# An antibody Fv against a lipoate–protein ligase

The target is a lipoate–protein ligase from Thermoprotei, or possibly one domain of it.

Target sequence: MVEVEVTCRETFRSSKGKTVTVTAVIREGRVVEARLTGDFFVSDDSLFERLEATLSGRDCEGLKSLRLPRVLIGADEGEVVRALLRCLNC

Starting design: VH: QVQLQQSGAELVKPGASVKLSCTPSGFKFLDLYVQWVKQRPEQGLEWIGRINPRTGETKYDPKFQGKATITADTSSNTAYLQLSSLTSEDTAVYYCASNDVGTPIYFVPEYWGQGTTVTVSS VL: DIEMTQSPSSLGVSVGEKVTMSCKSSQNLYDIFTGKDELAWYQQKPGQSPKLLIYWASSRASGVPDRFTGTGSGTDFTLTISSVKAEDLAVYYCQQTLKVPQTFGAGTKLELK

Structure prediction before any mutation:
């Protein structure tokens, strides 16, 4: 059985003022990998890598239950999660 | 069930370059991080870096900047470690190791190759 | 960089003894994203590749016997072998998996008396 992967790309203006693009690879109702780009800032590259990494492997319920520490400056982590929920149609 | 097959032993001269290979099986290559670890004779383990084959993104220990180059070829499902300007300090066993990209926050080298011995001799 | 200090460097034991070994990190290994300490333990037998024993300080990897126990938090970690078998004679390494570079300790060598 060939697994279907779909790339979802959501671009939005954060309520905190910066532009965010969320790029997600989706397979079988799960985020396989997510990347964040835009004109926002990060205070710590290590925390940013872990922020991106925690989004991988999650389905709708995993994303809905996720609480994220503050890492982004000029963007909101909750808005990133909601963009991913839109990618999964949940 | 993930298996990492590494290339054979290398005997090389100082100043040369060498390129080592690591081919995972039993798991989708694009779903694995591939990491590289150095072990000098009768010494401990030294983390070199890792690559995400899907994106090509690499992370390195600064000590290996300019010495090591990690790449991945998605057409052959193979990761590579290139070592340049070889010296006796580069004589070691080099391991590849992997972990699942799809597991949230999991960078632990879980599956290990058999190692490739590089010997730098004059 | 996070420095990892293991002690002792070597340890002589008899089969059946309880063994403990220490791993200390120069920084707290607590990961605010997972609520876990990002500390792993490996066993390396002569001529073999390292084998993962413990991740997240205390979680046993698949197939690892329950005589191996990881404990500790923050900066102080311990690997315990409750009753050593001859097959457990190896070098044991700790590794922090929180930050790049993902540094290893120097190892503790377990030898038969």
């Amino acid at each position: 059985m060939v697994e279907v992967e779909v790339t979802c790309r959501e671009t939005f203006r954060s309520s905190k003022g910066k532009t965010v693009t969320v790029t997600a690879v989706i397979r079988e109702g799960r985020v396989v990998e997510a990347r964040l780009t835009g004109d926002f800032f990060v205070s710590d590259d290590s925390l940013f890598e872990r922020l991106e990494a925690t989004l991988s492997g999650r389905d709708c319920e995993g994303l809905k239950s996720l609480r994220l520490p503050r890492v982004l400056i000029g963007a909101d982590e909750g808005e990133v999660v909601r963009a991913l929920l839109r990618c999964l149609n949940c | 069930q993930v298996q990492l097959q590494q290339s054979g032993a290398e005997l090389v001269k100082p100043g040369a370059s060498v390129k080592l290979s690591c081919t995972p099986s039993g798991f989708k290559f694009l779903d694995l991080y591939v990491q590289w670890v150095k072990q000098r004779p009768e010494q401990g383990l030294e983390w070199i870096g890792r690559i995400n084959p899907r994106t090509g993104e690499t992370k390195y220990d600064p000590k290996f900047q300019g010495k090591a180059t990690i790449t991945a070829d998605t057409s052959s499902n193979t990761a590579y470690l290139q070592l340049s300007s070889l010296t006796s300090e580069d004589t070691a066993v080099y391991y590849c190791a992997s972990n699942d990209v799809g597991t949230p926050i999991y960078f632990v080298p879980e599956y290990w190759g058999q190692g490739t011995t590089v010997t730098v001799s004059s | 960089d996070i420095e990892m200090t293991q002690s002792p460097s070597s340890l002589g034991v008899s089969v059946g003894e309880k063994v403990t070994m220490s791993c200390k990190s120069s920084q707290n290994l607590y990961d605010i994203f997972t609520g876990k300490d990002e500390l792993a333990w490996y066993q390396q037998k002569p001529g073999q590749s390292p084998k993962l024993l413990i991740y997240w300080a205390s979680s046993r990897a698949s197939g690892v016997p329950d005589r191996f126990t990881g404990t500790g938090s923050g900066t102080d970690f311990t690997l315990t072998i409750s009753s050593v078998k001859a097959e457990d004679l190896a070098v044991y390494y700790c590794q922090q998996t929180l930050k790049v570079p993902q540094t290893f300790g120097a190892g503790t060598k377990l030898e038969l008396k």

The binder has a heavy chain (HC) and a light chain (LC), each numbered sequentially rather than by an antibody scheme. All structures and outcomes here come from computation, not measurement.

The starting design spans a target helix and a nearby group of strands. On the helix, HC I105, HC F107 and LC F33 pack around target R50, which forms salt bridges with LC D31 and LC E38. HC R50 pairs with target E49. On the strand side, HC N52 hydrogen-bonds to target E33, HC R54 bridges to target E5 and E33, HC D31 to target R27, and HC E57 to target R35.

Each mutant is built on the running best and compared with it.

## HC R54N/I105V

This mutant ranks far worse. In CDR-H2, R54 reaches target E5 and E33 and lies against target V25, while I105 in CDR-H3 covers target R50, A53 and T54. Both replacements shorten a side chain, and asparagine also removes a charge. No reliable pose emerges, and the blame cannot be divided.

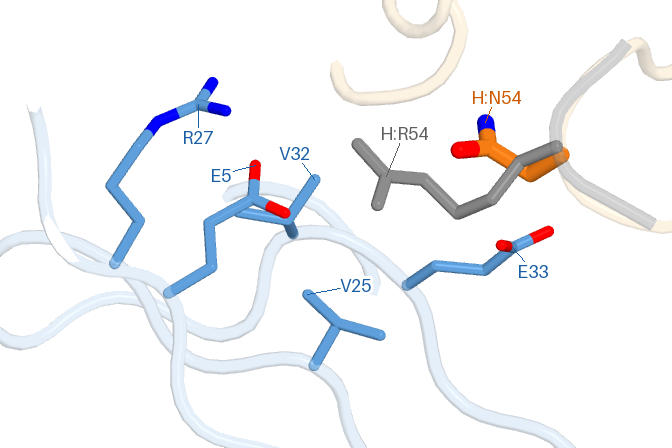
HC R54N, overlaid on the earlier pose near target E5, R27 and E33, with the old side chain gray, the new one orange and target residues blue. Here and below, any dashes link polar atoms that lie close in one sampled model; the text counts only contacts that most of the models share.

## HC R54Y and LC K99Y

The pair brings a large predicted loss. Tyrosine cannot reproduce the salt bridges of HC R54, whereas LC K99 in CDR-L3 only grazes target S46. The arginine is therefore the likelier cause, though the mutant has no dependable pose to inspect.

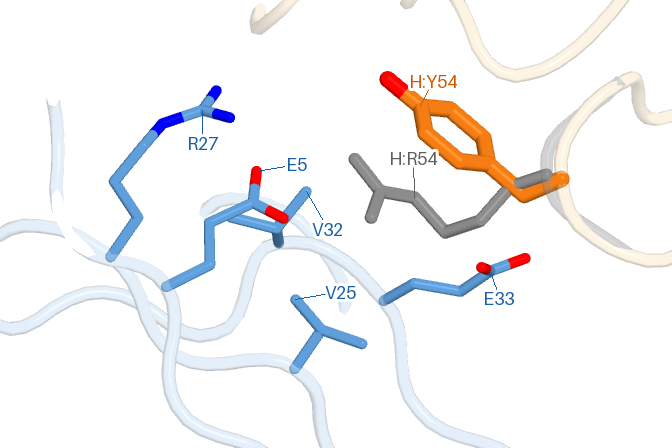
HC R54Y, overlaid on the earlier pose near target E5, V25 and E33.

## LC F33Y

This replacement is expected to reduce affinity. F33 in CDR-L1 lies against target L47, R50, L51, T54, L68 and P69. Tyrosine keeps those contacts and adds a hydrogen bond to the backbone of target L47, so the contacts alone do not explain the loss. Burying a hydroxyl in this largely nonpolar patch may cost more than the bond returns.

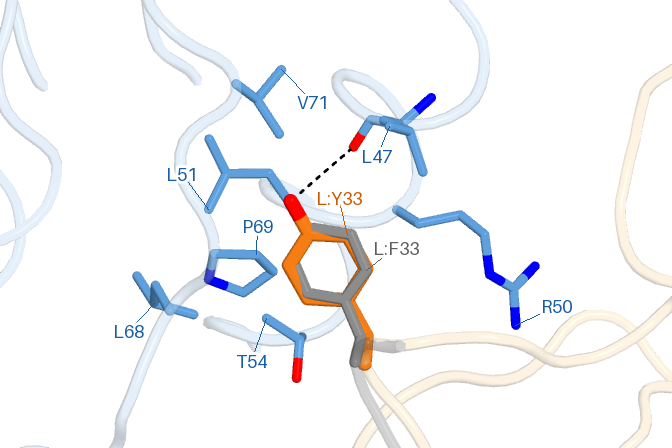
LC F33Y beside target L47, L51, L68 and P69.

## HC G102R/P104D

The ranking is essentially unchanged. In CDR-H3, G102 makes a backbone hydrogen bond with target G57, and P104 rests on target T54 and R58. Arginine loses that bond and approaches the like charge of target R27, while aspartate finds no stable partner. HC Y106 takes up packing on target R50, A53 and T54 as HC I105 gives some up, which may compensate.

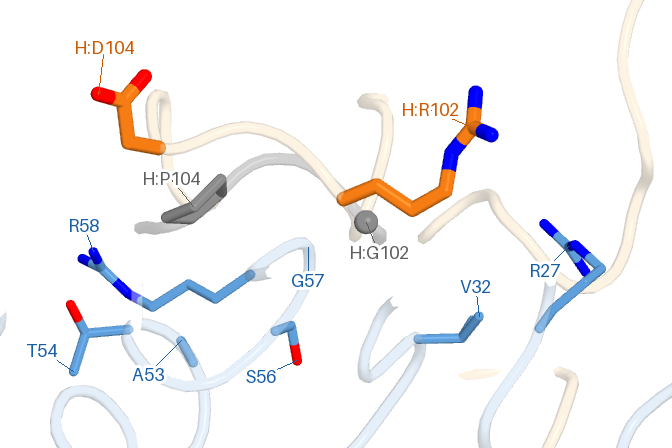
HC G102R/P104D near target R27, T54, G57 and R58.

## HC E57W

A large loss is predicted. E57 in CDR-H2 forms a salt bridge with target R35, and with tryptophan there the complex cannot be modelled with confidence. Either the missing charge or the bulky ring could be responsible.

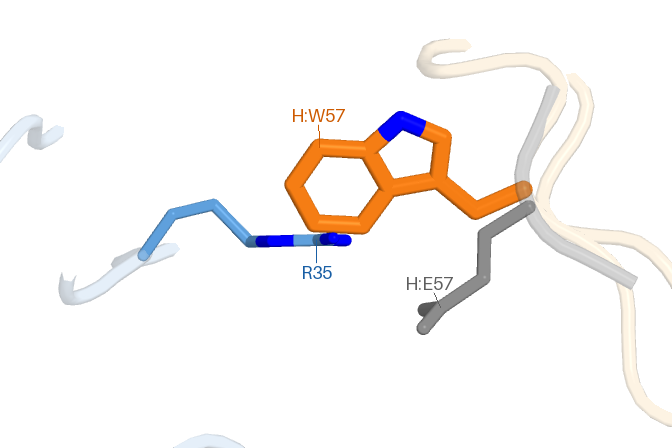
HC E57W, overlaid on the earlier pose beside target R35.

## HC N52Y and LC T97R

This mutant ranks far below the running best. HC N52 in CDR-H2 hydrogen-bonds to target E33, and LC T97 in CDR-L3 sits just within reach of target R50. Tyrosine may crowd the first site and arginine may repel target R50, but without a trustworthy pose both remain guesses.

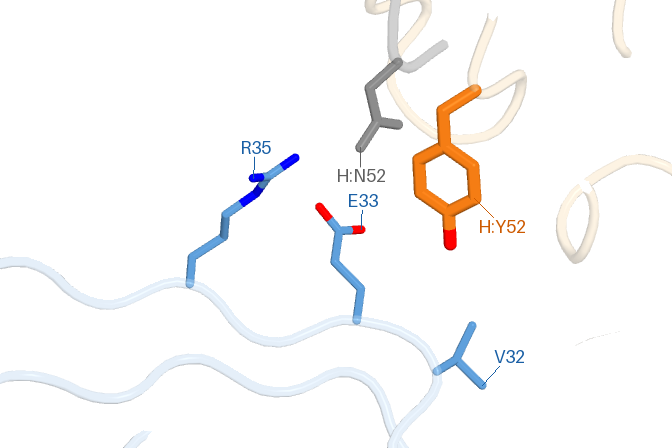
HC N52Y near target V32, E33 and R35.

## HC N52E

Glutamate here ranks worse. The hydrogen bond to target E33 gives way to two neighbouring negative charges, and repulsion is the natural explanation. CDR-H3 also adjusts: HC P104 leaves target T54 and R58, and HC I105 leaves target R50, while HC Y106 meets target A53.

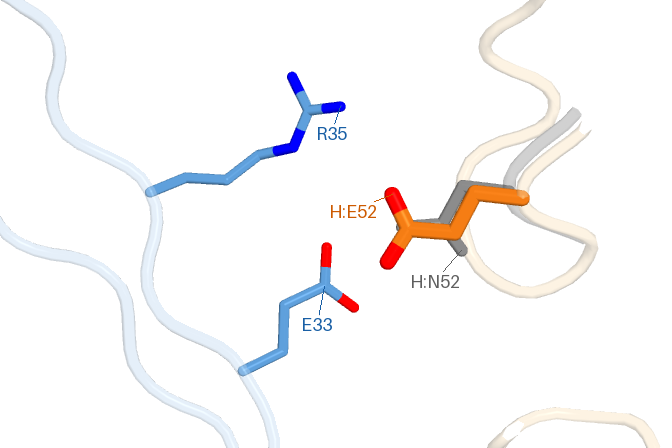
HC N52E beside target E33 and R35.

## HC N52K/V101I

These replacements give a predicted gain and become the running best. Lysine turns the hydrogen bond with target E33 into a salt bridge, while position 101 in CDR-H3 still only brushes the target around V32 and S56. LC I32 gains packing on target L47, although HC K28 loses a bridge to target E5 and HC P104 loses its packing. Given the result with glutamate, charge pairing at 52 is the plausible cause, but it is not tested alone.

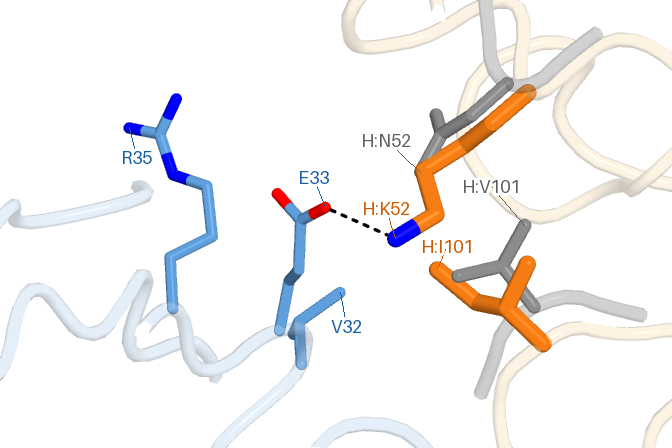
HC N52K/V101I near target V32, E33 and R35.

## LC E38D/L98Y

No clear change is predicted. The shorter aspartate in CDR-L1 keeps the salt bridge to target R50 but no longer packs against it. In CDR-L3, tyrosine gives up leucine's packing and backbone hydrogen bond to the same arginine. The charge pair may matter more than these surrounding contacts.

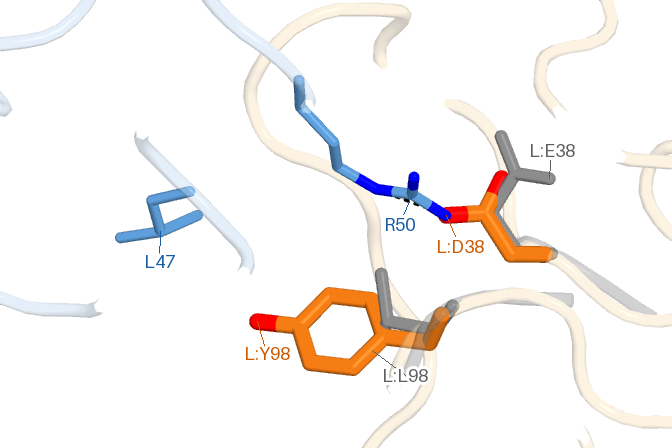
LC E38D/L98Y beside target L47 and R50.

## HC Y106K

This replacement is expected to enhance affinity and is carried forward. In the running best, Y106 of CDR-H3 lies on target R50, A53 and T54 and hydrogen-bonds to T54. Lysine keeps the packing on A53 and bonds to the backbone of target A53 and S56. Carbonyls at the end of a helix often lack partners, so an amino group may suit this spot better than a ring.

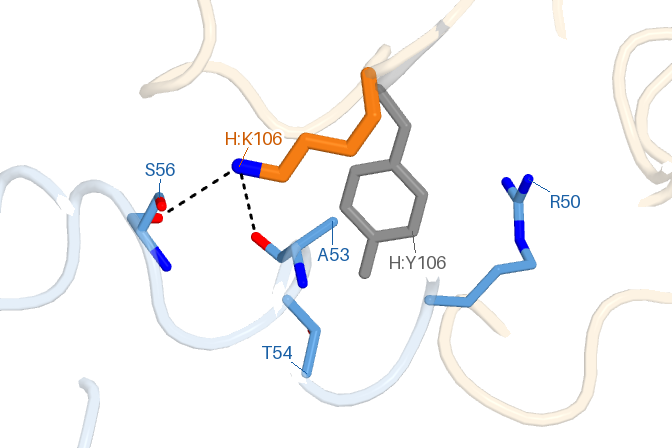
HC Y106K near target R50, A53, T54 and S56.

## HC R54K/K106R

The swap ranks far worse, although both charges are conserved. K54 touches target V25 and E33 but lacks arginine's salt bridge to target E5. R106 keeps the backbone bond to target A53 and loses the one to S56. Either may contribute, and reach and geometry appear to matter beyond charge.

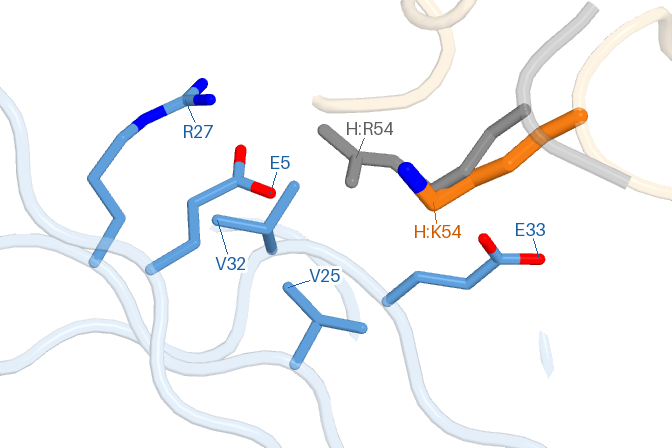
HC R54K near target E5, V25 and E33.

## HC G102M and LC F33V

The mutant ranks better and becomes the running best. Glycine barely reaches the target, whereas methionine settles against target R30, V32 and G57. LC V33 keeps target R50, L51, T54 and P69 but gives up L47, L68 and V71. The new methionine packing is an attractive explanation, though valine's share is unknown. An aromatic ring at LC 33 seems dispensable.

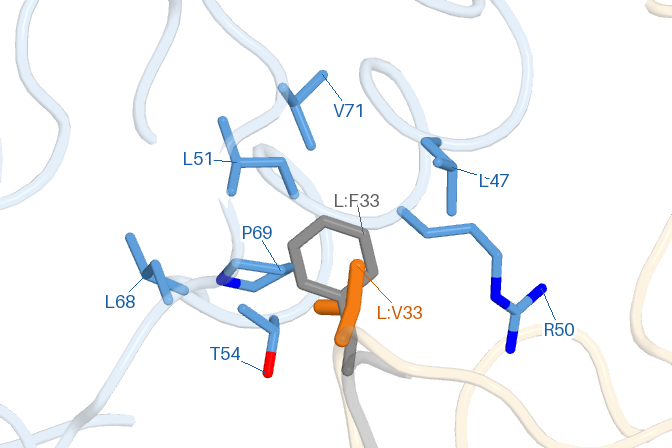
LC F33V beside target L47, R50, L51, T54 and P69.

## HC K28I/I101V

The ranking holds level. Isoleucine in CDR-H1 removes a like charge near target R27 but also most of the packing against it, effects that may cancel. Valine, restored at 101, rests on target S56. This hints that V101I contributed little to the earlier predicted gain.

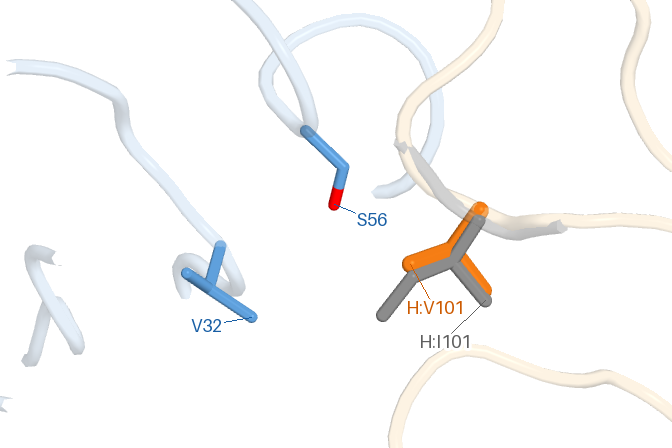
HC I101V near target V32 and S56.

## HC D31R/F107I

Together these are expected to reduce affinity sharply. D31 in CDR-H1 pairs with target R27, while arginine finds no lasting contact. F107 in CDR-H3 covers target E49, R50 and A53, while isoleucine only skims R50. Contacts weaken on both the strands and the helix, so neither replacement can be singled out.

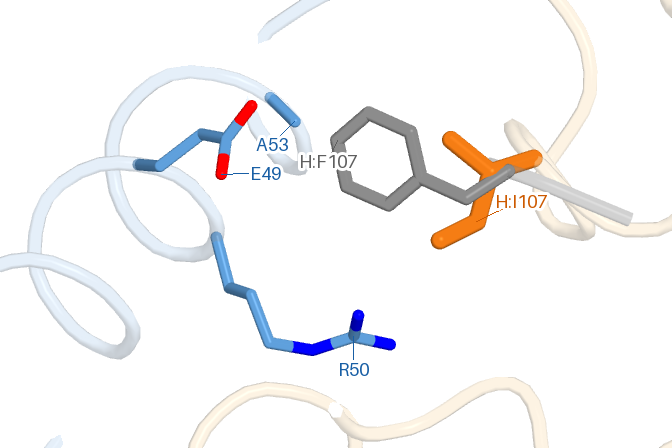
HC F107I beside target E49, R50 and A53.

## LC L98M

Methionine is predicted to be neutral. Like leucine, it packs against target R50, and the backbone hydrogen bond shifts from R50 to target S46. The two nonpolar side chains appear interchangeable here.

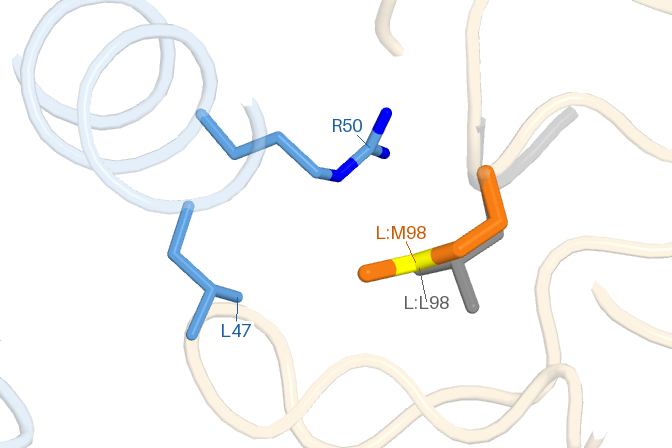
LC L98M beside target L47 and R50.

## HC K52N/R54H

The result is a predicted loss. Asparagine returns to a hydrogen bond with target E33, and histidine touches target V25 without bridging to E5. LC L98 also loses its hold on target R50. Removing both CDR-H2 salt bridges probably accounts for the drop, in unknown proportions.

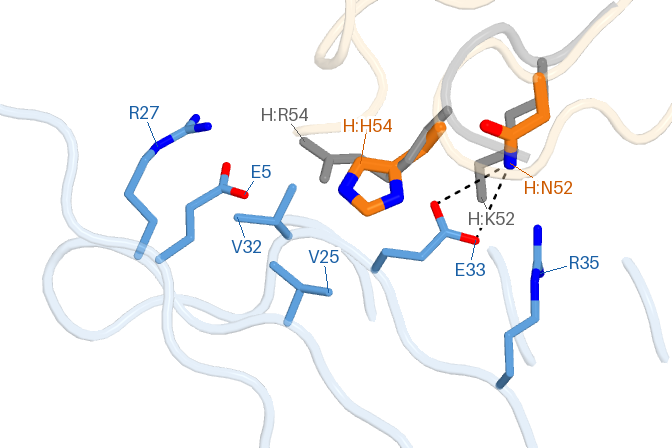
HC K52N/R54H near target E5, V25 and E33.

## HC I101K and LC I32V

This mutant ranks about the same. Lysine turns a marginal contact into a salt bridge with target E33 and a hydrogen bond to the backbone of target V32. LC V32 in CDR-L1 keeps isoleucine's packing on target L47 and P69. The new bonds bring no evident benefit, perhaps because HC K52 already pairs with E33.

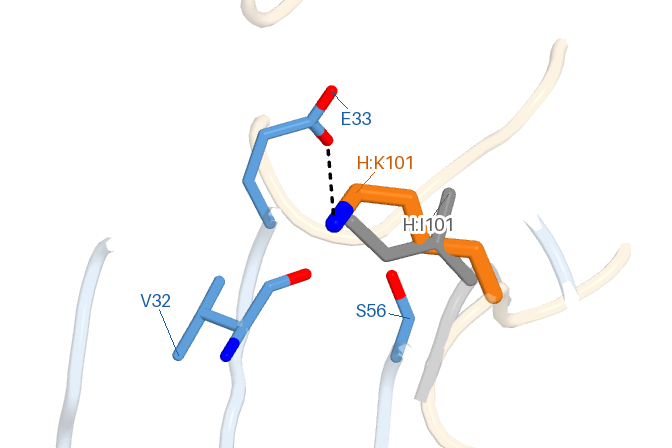
HC I101K near target V32, E33 and S56.

## HC M102E

Glutamate is expected to reduce affinity. It loses methionine's contact with target V32 and only grazes target R30 and G57, forming no salt bridge with the arginine. This single replacement supports the inference that nonpolar packing at 102 is useful.

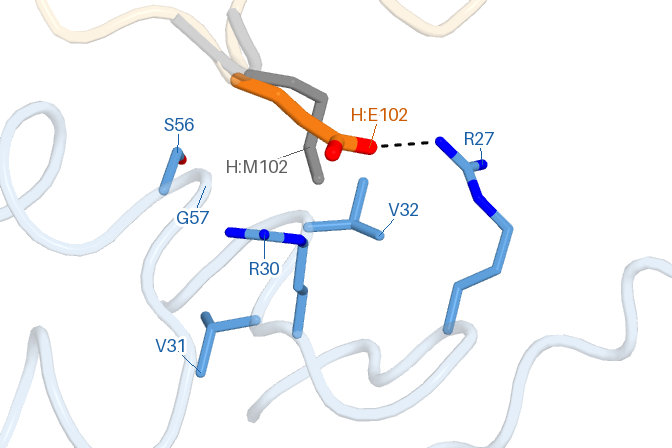
HC M102E near target R30, V32 and G57.

## The resulting design

The best design overall carries HC N52K/V101I/G102M/Y106K and LC F33V. It ranks far better than the start, and its interface is predicted with confidence.

Best design: VH: QVQLQQSGAELVKPGASVKLSCTPSGFKFLDLYVQWVKQRPEQGLEWIGRIKPRTGETKYDPKFQGKATITADTSSNTAYLQLSSLTSEDTAVYYCASNDIMTPIKFVPEYWGQGTTVTVSS VL: DIEMTQSPSSLGVSVGEKVTMSCKSSQNLYDIVTGKDELAWYQQKPGQSPKLLIYWASSRASGVPDRFTGTGSGTDFTLTISSVKAEDLAVYYCQQTLKVPQTFGAGTKLELK

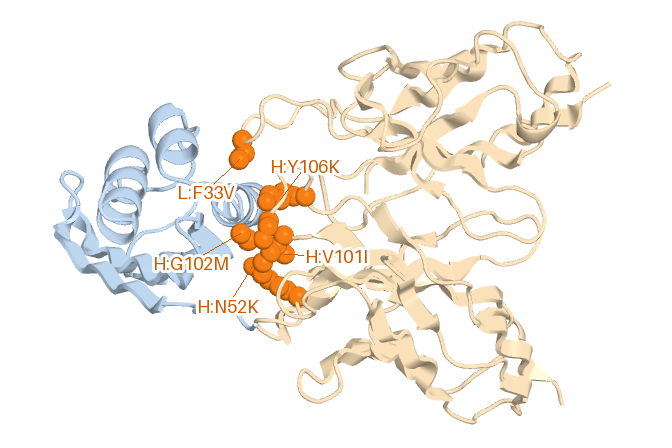
The whole final complex, with the target pale blue, the binder pale orange and side chains that differ from the start as orange spheres.

## What this target wants

On the strand side, the predictions favor positive side chains facing the target's glutamates: lysine at HC 52 for E33 and arginine at HC 54 for E5. Every mutant lacking HC R54 ranks worse, although each also carries another replacement. Methionine at HC 102 suits the surface formed by target R30, V32 and G57.

On the helix, they favor lysine at HC 106 for the backbone of target A53 and S56, and a nonpolar residue at LC 33, where valine suffices. Target R50 stays flanked by acids at LC 31 and 38, and target E49 stays paired with HC R50. HC F107 and HC D31 are best kept, though they are only tested together. HC 28, HC 101, LC 32 and LC 98 appear more forgiving.

The predictions disfavor glutamate at HC 52 or 102, tyrosine at LC 33 and tryptophan at HC 57. In the best design HC E57 no longer bridges to target R35, so bulk may be the real problem there. An added hydrogen bond or salt bridge does not by itself ensure a predicted gain.